Side-chain changes in a minibinder designed against CpxP

Target, the periplasmic protein CpxP: MRKVTAAVMASTLAFSFLSHAAEVVTSDNWHPGDGATQRSAQNHMFDGISLTEHQRQQMRDLMQQARHEQPPVNVSEMETMHRLVTAEKFDESAVRAQAEKMAQEQVARQVEMARVRNQMYRLLTPEQQAVLNEKHQQRMEQLRDMAQWQKSSSLKLLSSSNSRSQ

Starting binder, 71 residues: SEDELYRILLAMEVLEMALNRIFILESNPELMDEDEYNFLIKLLDRLFDIDEIDGYYVFELDKYYIYLLNQ

Co-folded model of the target and the binder:
């Protein structure tokens, strides 16, 4: 199994495209100067609530704890999966058991990060929580618009080739 | 400063997604790309430090978020 060529190409291109897409979104039908002025005014409406030094120190402590609780790279798990994948006889039961073990470790990591995010949320005042929730809603709407724009661009390309899809 | 709270919370989302991507790469050696893996490790190292998060603009964190979402 050759992991280098396909993985490198997909990852590098995807990252380059996301960097380019971010630049396109940034220059997306906006005059950067005008957009910056307009966004600055909107940002001030939702800003005005900064973290206190005490809150910031508490967040540092929580993040440092989360960092120290991250397991190191588990070379043994990687070696076990490599051995199973490169075996002449594919042992589905053994592969499933190994995959489930590694997946449970990932679930534990995700739960820990969710716990840390909840602890940080609980440090916030109700006013700060309201600002956070409002910025979150704005972000979700922006992401939906971006995904919809990507779909329209894909359909537009397919339509020009007289193809309908999706 | 202006978006301090927002940047921190967005960075934590990016951090969580980066951890998930690292898990996928470690679990699927055929997908392993050393340049991507090293980038993710470096990104995590910076995002685990609240003071380093101040060095990011929101659009940079959004760029990483979108990249990781499409993986």
């Amino acid at each position: 199994m050759r992991k280098v060529t396909a993985a490198v190409m997909a990852s590098t291109l995807a990252f380059s495209f996301l960097s380019h897409a971010a630049e396109v979104v940034t220059s997306d039908n906006w005059h950067p100067g005008d957009g910056a002025t307009q966004r600055s005014a909107q940002n001030h409406m939702f800003d005005g609530i900064s973290l206190t030094e005490h809150q910031r120190q508490q967040m540092r402590d929580l993040m440092q704890q989360a960092r120290h609780e991250q397991p190191p790279v588990n070379v043994s798990e990687m070696e076990t999966m490599h051995r199973l994948v490169t075996a002449e006889k594919f042992d589905e039961s053994a592969v499933r058991a190994q995959a489930e073990k590694m997946a449970q470790e990932q679930v534990a990591r995700q739960v820990e990060m969710a716990r840390v995010r909840n602890q940080m949320y609980r440090l916030l005042t109700p006013e700060q929580q309201a600002v956070l929730n409002e910025k979150h809603q704005q972000r979700m709407e922006q992401l939906r618009d971006m995904a919809q724009w990507q779909k329209s661009s894909s359909l537009k390309l397919l339509s020009s080739s007289n193809s309908r899809s999706q | 400063s202006e978006d301090e709270l927002y940047r921190i919370l967005l960075a934590m989302e990016v951090l969580e997604m980066a951890l998930n991507r690292i898990f996928i790469l470690e679990s699927n050696p055929e997908l392993m790309d050393e340049d991507e893996y090293n980038f993710l490790i470096k990104l995590l190292d910076r995002l685990f430090d609240i003071d380093e998060i101040d060095g990011y603009y929101v659009f940079e964190l959004d760029k990483y978020y979108i990249y990781l979402l499409n993986q």

The site was largely helical. It combined a nonpolar surface, including target L51, M59, M63, M113, M120, L124 and L132, with the positive charges of target R56, R60, R67, R117, K135 and R139. The binder's first helix lay along it, supported by the other three. All structures and binding changes described here were computed from predicted interfaces, and none was measured. Each variant was compared with the working design, meaning the best one up to that point.

1. The binder mutations Y65L, Y67H and Q71S came together. In helix 4, Y65 had rested against target R139 and L143, while Y67 and the terminal Q71 had no regular partner. The variant's predicted affinity decreased, and the starting design stayed. No reliable binding pose emerged, so the loss of the ring at 65 was only a possible cause.

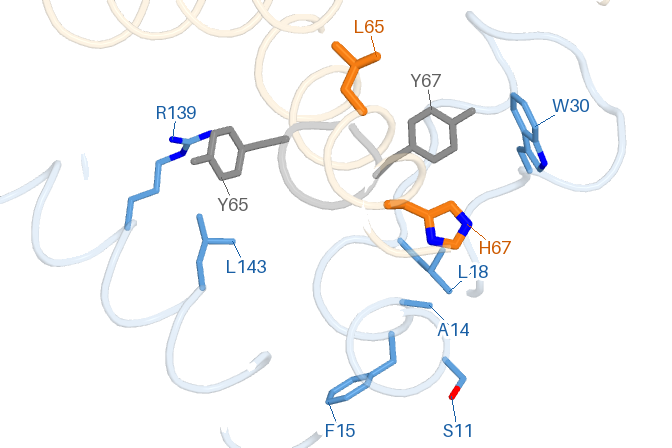
Binder Y67H and Y65L with target L18, W30, R139 and L143, showing old side chains in gray, new ones in orange and target residues in blue. Throughout, dashed lines are the polar contacts of just the one model drawn; only those that persist from model to model count as bonds in the text.

2. D3Q, F23I and Y65A replaced a salt bridge partner of target K135, a helix 1 ring lying on target M102, A103 and Q106, and the tyrosine beside target L143. In this variant, the modelled interaction was weakened. Its placement was uncertain, and removing the charge or either ring could have been responsible.

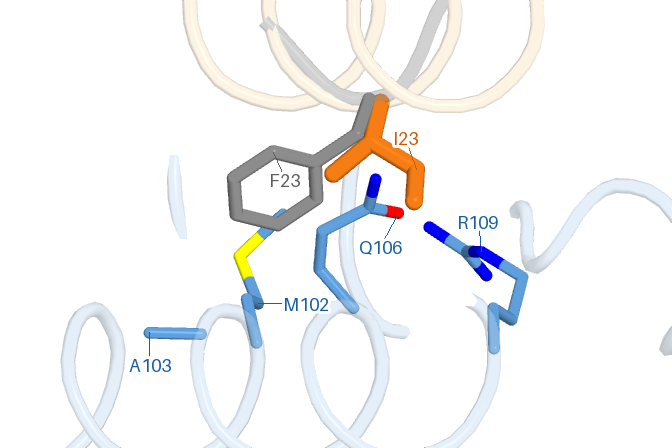
Binder F23I, laid onto the earlier design's pose, with target M102, A103, Q106 and R109.

3. Y65F removed the hydroxyl from that tyrosine, and I66F enlarged its neighbor, which had touched target M146. With this pair included, the binder was expected to underperform the working design. It could not be placed with confidence, leaving no contacts to explain why.

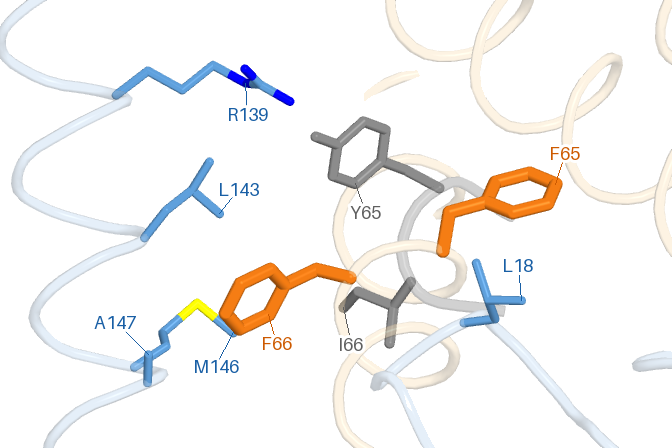
Binder I66F and Y65F with target R139, L143, M146 and A147.

4. L44Q and F59E made two residues without stable target contacts polar, while D62E lengthened a helix 4 acid paired with target R139. Given these mutations, the model expected improved binding, and all three were carried forward. The binder shifted, none of the new residues held a steady contact, and binder E13 lost its salt bridge to target R117. The contacts did not explain the gain, though extra negative charge may have suited this basic site.

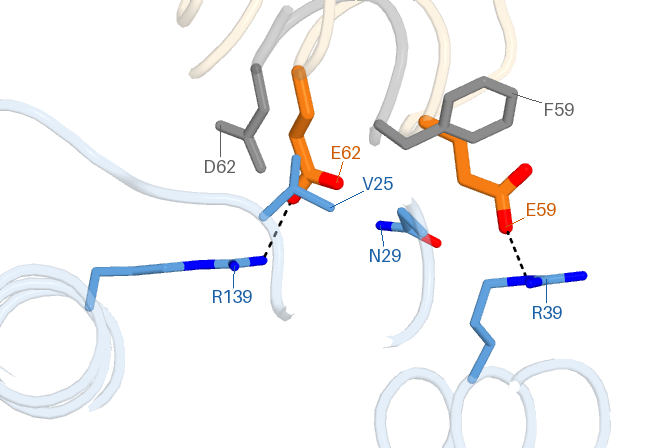
Binder D62E and F59E with target V25, N29, R39 and R139.

5. L5I altered a helix 1 leucine that now lay against target I49, L124 and Q128. This mutation in the binder strengthened predicted binding and was kept. In an adjusted pose, I5 retained those partners and added target L51 and L132, while binder L9 reached target M120. Branching closer to the backbone probably seated the helix better on this nonpolar patch.

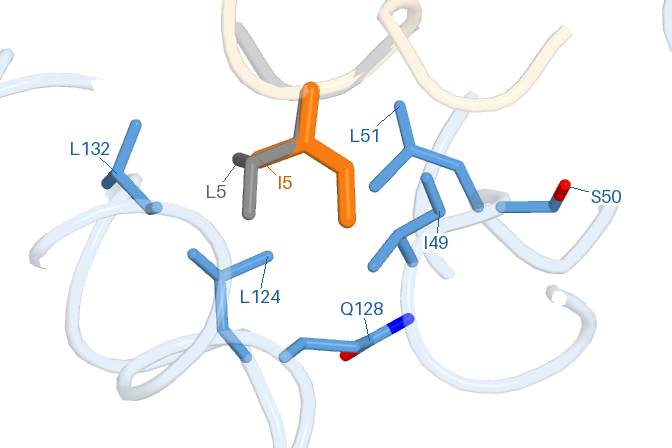
Binder L5I, with the old binder laid onto the new pose, among target I49, L51, L124, Q128 and L132.

6. S1W enlarged the first residue, which had grazed target I49 and S50, and E60L replaced a helix 4 acid with no lasting contact. In summary, the pair was a large predicted setback. W1 only brushed target S50 and L60 met target V24, while the binder moved and its D51 lost a salt bridge to target R56. Either the terminal bulk or the lost charge might have hurt.

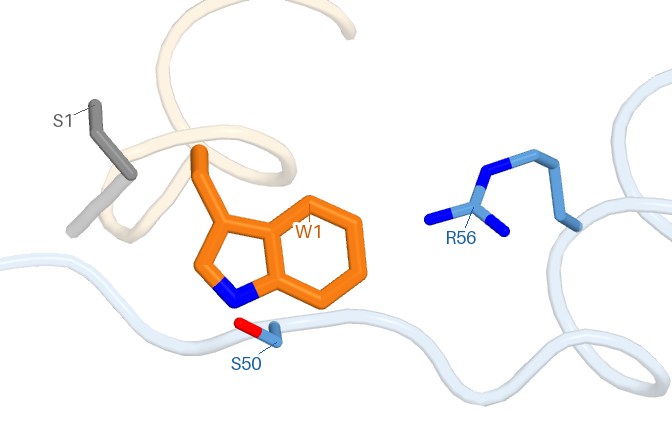
Binder S1W, with the old binder laid onto the new pose, beside target S50 and R56.

7. F48I and I66T shrank two side chains. F48 in helix 2 had covered target M63, A66, R67 and Q70, and I66 had met target L143 and M146. The variant's computed affinity decreased sharply. I48 kept only target R67, T66 kept only target M146, and binder D45 lost its bonds to target R67. Reduced packing at either position was a likely cause.

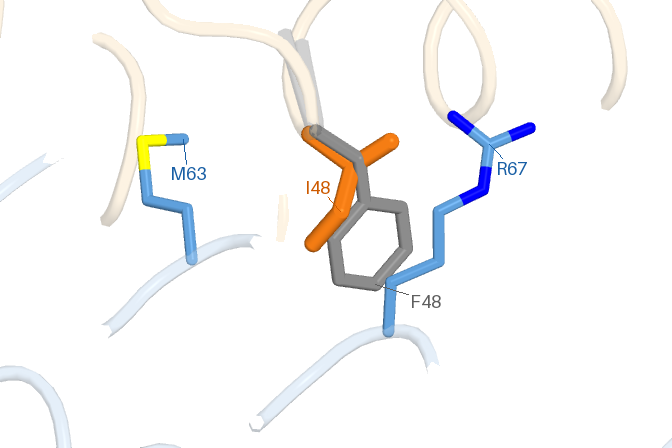
Binder F48I, with the old binder laid onto the new pose, beside target M63 and R67.

8. L9F put a ring in helix 1 where leucine had contacted target M120 and L132. In the L9F variant, the predicted interaction was greatly strengthened, and it became the working design. F9 held the same partners and also reached target Y121 and L124. The larger side chain apparently filled a hydrophobic pocket that leucine had left partly empty.

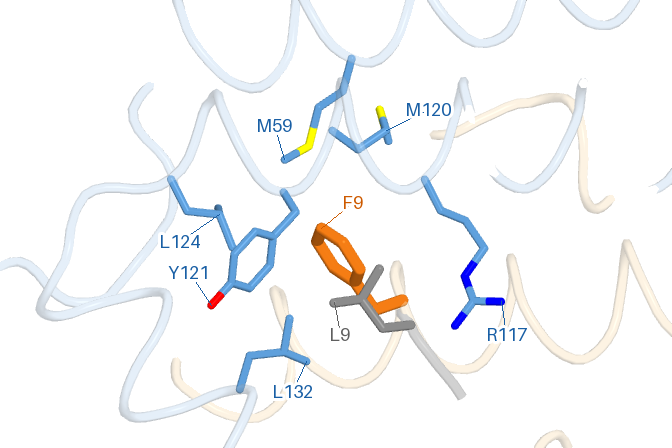
Binder L9F with target M120, Y121, L124 and L132.

9. E26M removed a charge late in helix 1, next to target V73 and M78. With E26M included, the binder was predicted to track the working design closely, and the mutation was not kept. Methionine touched the same residues, suggesting that the carbon chain of glutamate already supplied the useful packing.

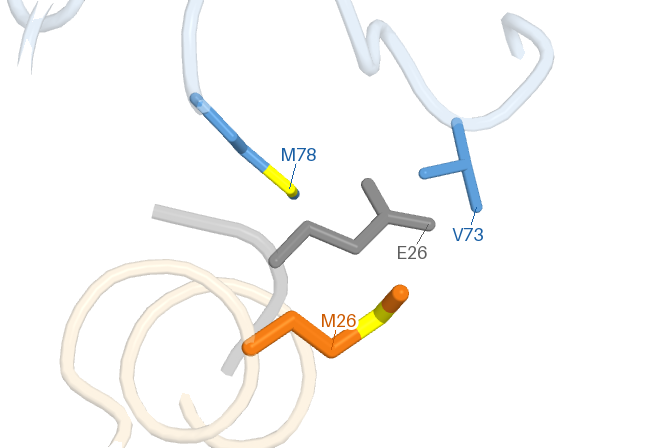
Binder E26M with target V73 and M78.

10. D35E lengthened a helix 2 acid without a regular partner, and Y65F altered the ring lying on target L143. Given both, the model expected essentially unaltered binding, and neither was retained. E35 skimmed target V24, and F65 still met target L143. The hydroxyl thus seemed dispensable, which cast suspicion on I66F in design 3, although the backgrounds differed.

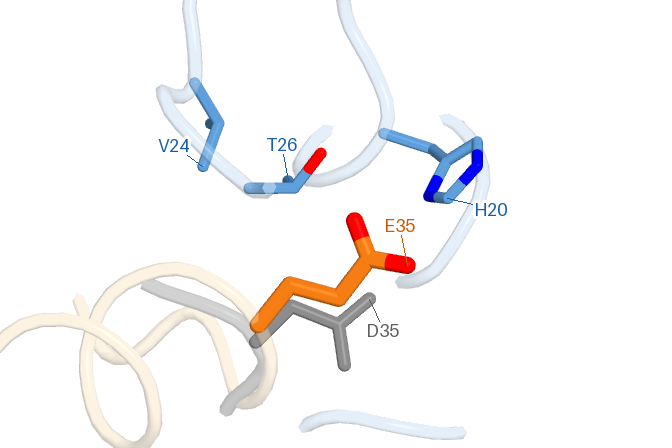
Binder D35E, with the old binder laid onto the new pose, near target H20, V24 and T26.

11. F48I came alone, replacing the ring then resting on target A66, R67 and Q70. This mutation in the binder weakened predicted binding. I48 touched target M63, A66 and R67 but missed Q70, and binder D45 again lost its backbone hydrogen bond with target R67. As in design 7, a flat ring probably spanned this target helix better than a short, branched side chain.

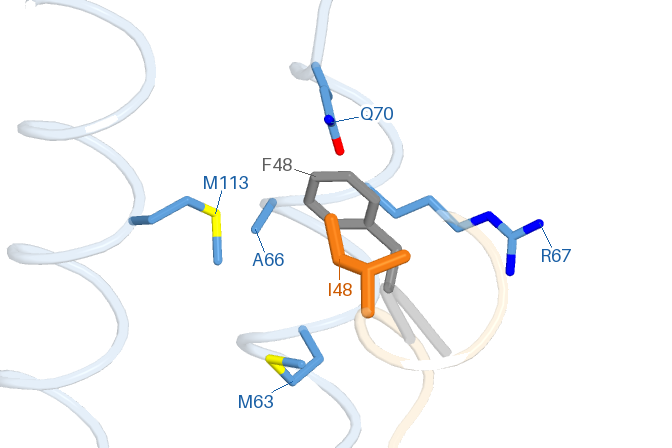
Binder F48I with target M63, A66, R67, Q70 and M113.

12. F9L removed the ring lodged among target M120, Y121, L124 and L132, and S27N enlarged a helix 1 serine just within reach of target M102. The summary for this pair was a large computed setback. N27 leaned on target M102, but L9 retained only target L132. Design 8 pointed to the underfilled pocket as the likely main cause.

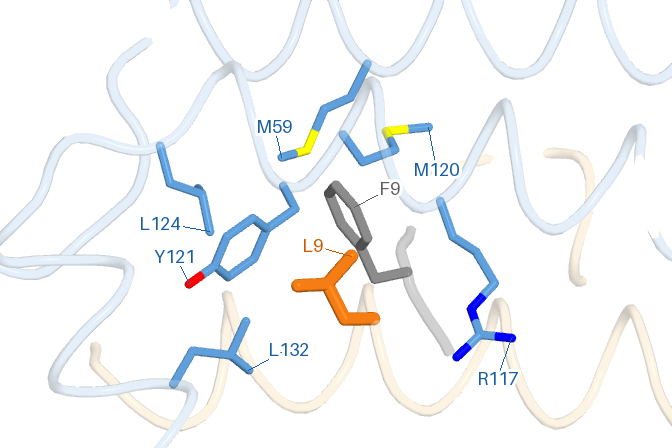
Binder F9L with target M120, Y121, L124 and L132.

13. F39L changed a helix 2 residue touching target L18, and D51W replaced a helix 3 acid bridging target R56 and R60. The variant's predicted affinity fell steeply. L39 contacted target L18 and A22, while W51 lay against target R60 without either salt bridge. Losing those charge pairs was the plausible cost, though D51W was not tested alone.

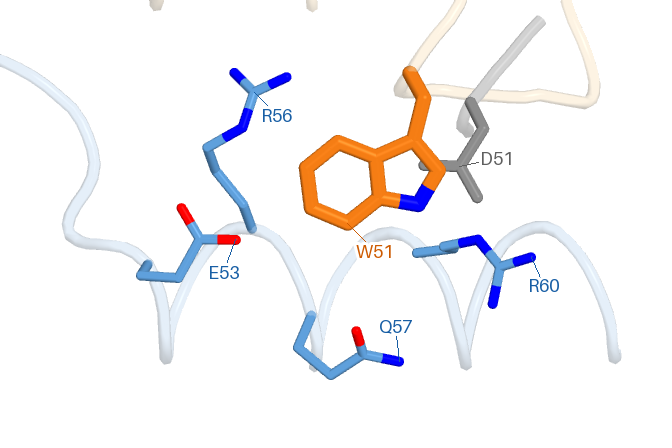
Binder D51W with target E53, R56, Q57 and R60.

14. E16P, E62Q and Y67H were combined. E16 had touched target M113 and paired with target R117, E62 had contacted target R139, and Y67 had met target F17. In this variant, the modelled interaction was weakened. P16 stayed on target M113 and made a backbone hydrogen bond with target Q110, Q62 remained against target R139, and H67 had no steady partner. Proline removed a salt bridge and may have strained helix 1, but the other mutations could also have contributed.

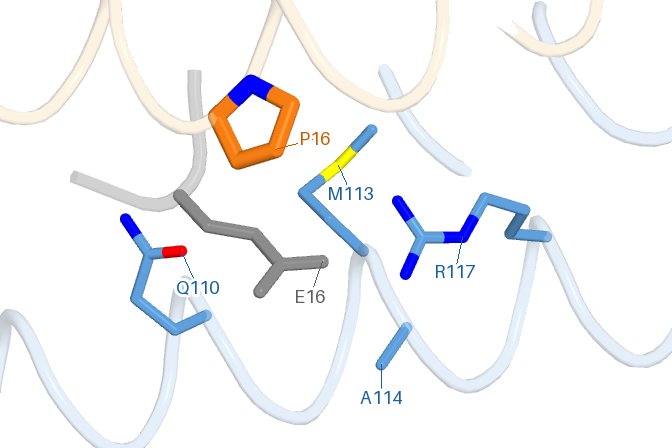
Binder E16P with target Q110, M113, A114 and R117.

15. Y6E placed an acid in helix 1 where tyrosine had leaned on target K135. With Y6E included, the binder was expected to roughly match the working design, which stayed unchanged. E6 still touched target K135 and formed a salt bridge with target R139, but binder D3 lost its own to target K135. The gain and loss may have cancelled.

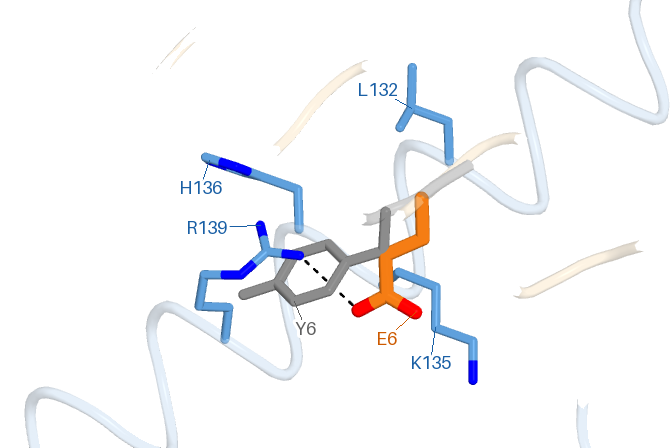
Binder Y6E with target L132, K135, H136 and R139.

16. S27I replaced the serine at the edge of target M102, and F39I replaced the ring on target L18. Given these mutations, the model expected diminished binding. I27 settled against target M102, I39 lost steady contact, and binder E13 and E16 loosened their hold on target R117. Bulk at 27 may have displaced the helix, or lost packing at 39 may have mattered.

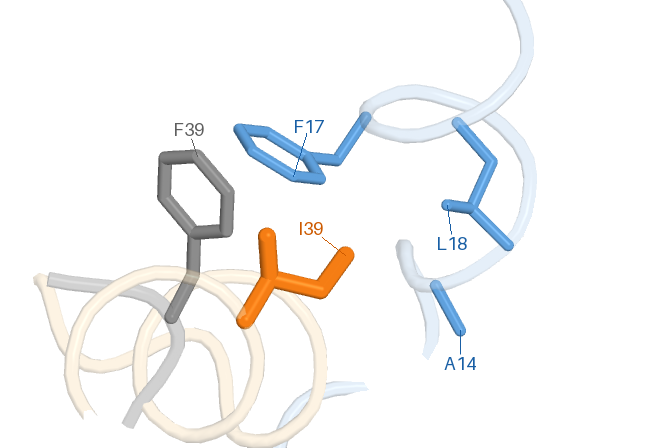
Binder F39I with target A14, F17 and L18.

17. L19Q changed a helix 1 leucine that had only grazed target Q70, and Y57T changed a loop residue with no consistent contact. These mutations in the binder strengthened predicted binding, and both were carried forward. Q19 hydrogen-bonded to target Q70, while T57 remained unengaged. As the pose shifted, binder Y6 and E13 reached target H136, and E13 left target R117. Matching one amide with another plausibly helped, though neither mutation was isolated.

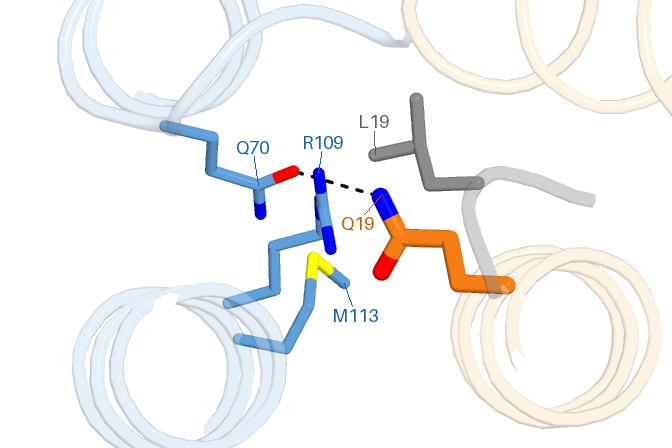
Binder L19Q with target Q70, R109 and M113.

18. S1L changed the first residue, now without a stable partner, and Y6D replaced the ring lying across target K135, H136 and R139. In summary, this was a predicted setback. L1 found no regular contact. D6 kept target K135 and formed a salt bridge with target R139, but both it and binder E13 lost target H136. Unlike in design 15, the ring had been touching that histidine, which may have made its removal costlier, although S1L could have shared the blame.

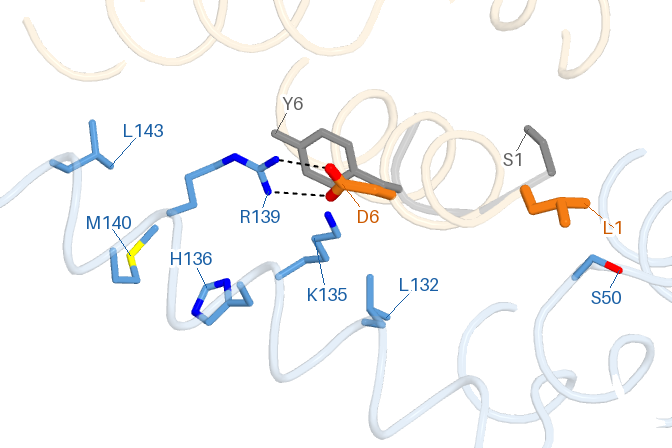
Binder Y6D and S1L with target S50, K135, H136 and R139.

The best overall was design 17, carrying L5I, L9F, L19Q, L44Q, Y57T, F59E and D62E. It was predicted to bind far better than the start, with a confidently modelled interface.

Final binder: SEDEIYRIFLAMEVLEMAQNRIFILESNPELMDEDEYNFLIKLQDRLFDIDEIDGYTVEELEKYYIYLLNQ

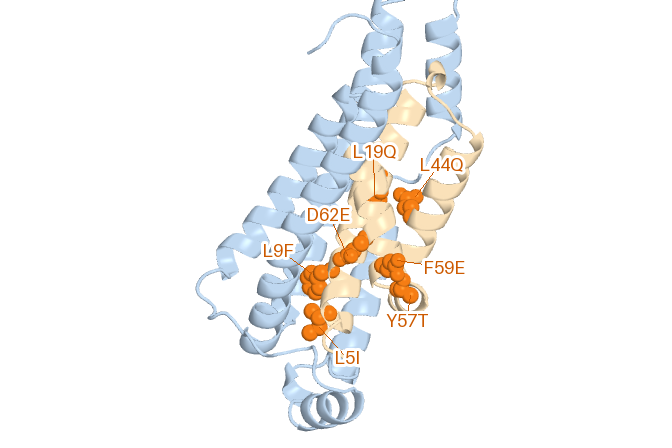
The final complex, with the target in pale blue, the binder in pale orange and side chains that differ from the start as orange spheres.

Against CpxP, the predictions favored well-fitted nonpolar side chains flanked by acids. Single mutations gave the clearest evidence: phenylalanine at binder position 9 for the pocket of target M120, Y121, L124 and L132, isoleucine at 5 beside it, and phenylalanine at 48 across target A66, R67 and Q70. Combined mutations gave more tentative support to an acid at 51 facing target R56 and R60, an acid at 16 facing target R117, and glutamine at 19 facing target Q70. They likewise suggested keeping binder Y6, F23, I66 and a ring at 65, whereas position 26 accepted either glutamate or methionine.

The predictions disfavored trading the rings at binder positions 9 and 48 for smaller aliphatic side chains. Designs with proline at 16, tryptophan at 51, or larger residues at 1 or 27 also fared worse, always alongside other mutations. An individual salt bridge was a poor guide, since adding one from binder position 6 brought no predicted gain, and the one between binder E13 and target R117 disappeared in better and worse designs alike.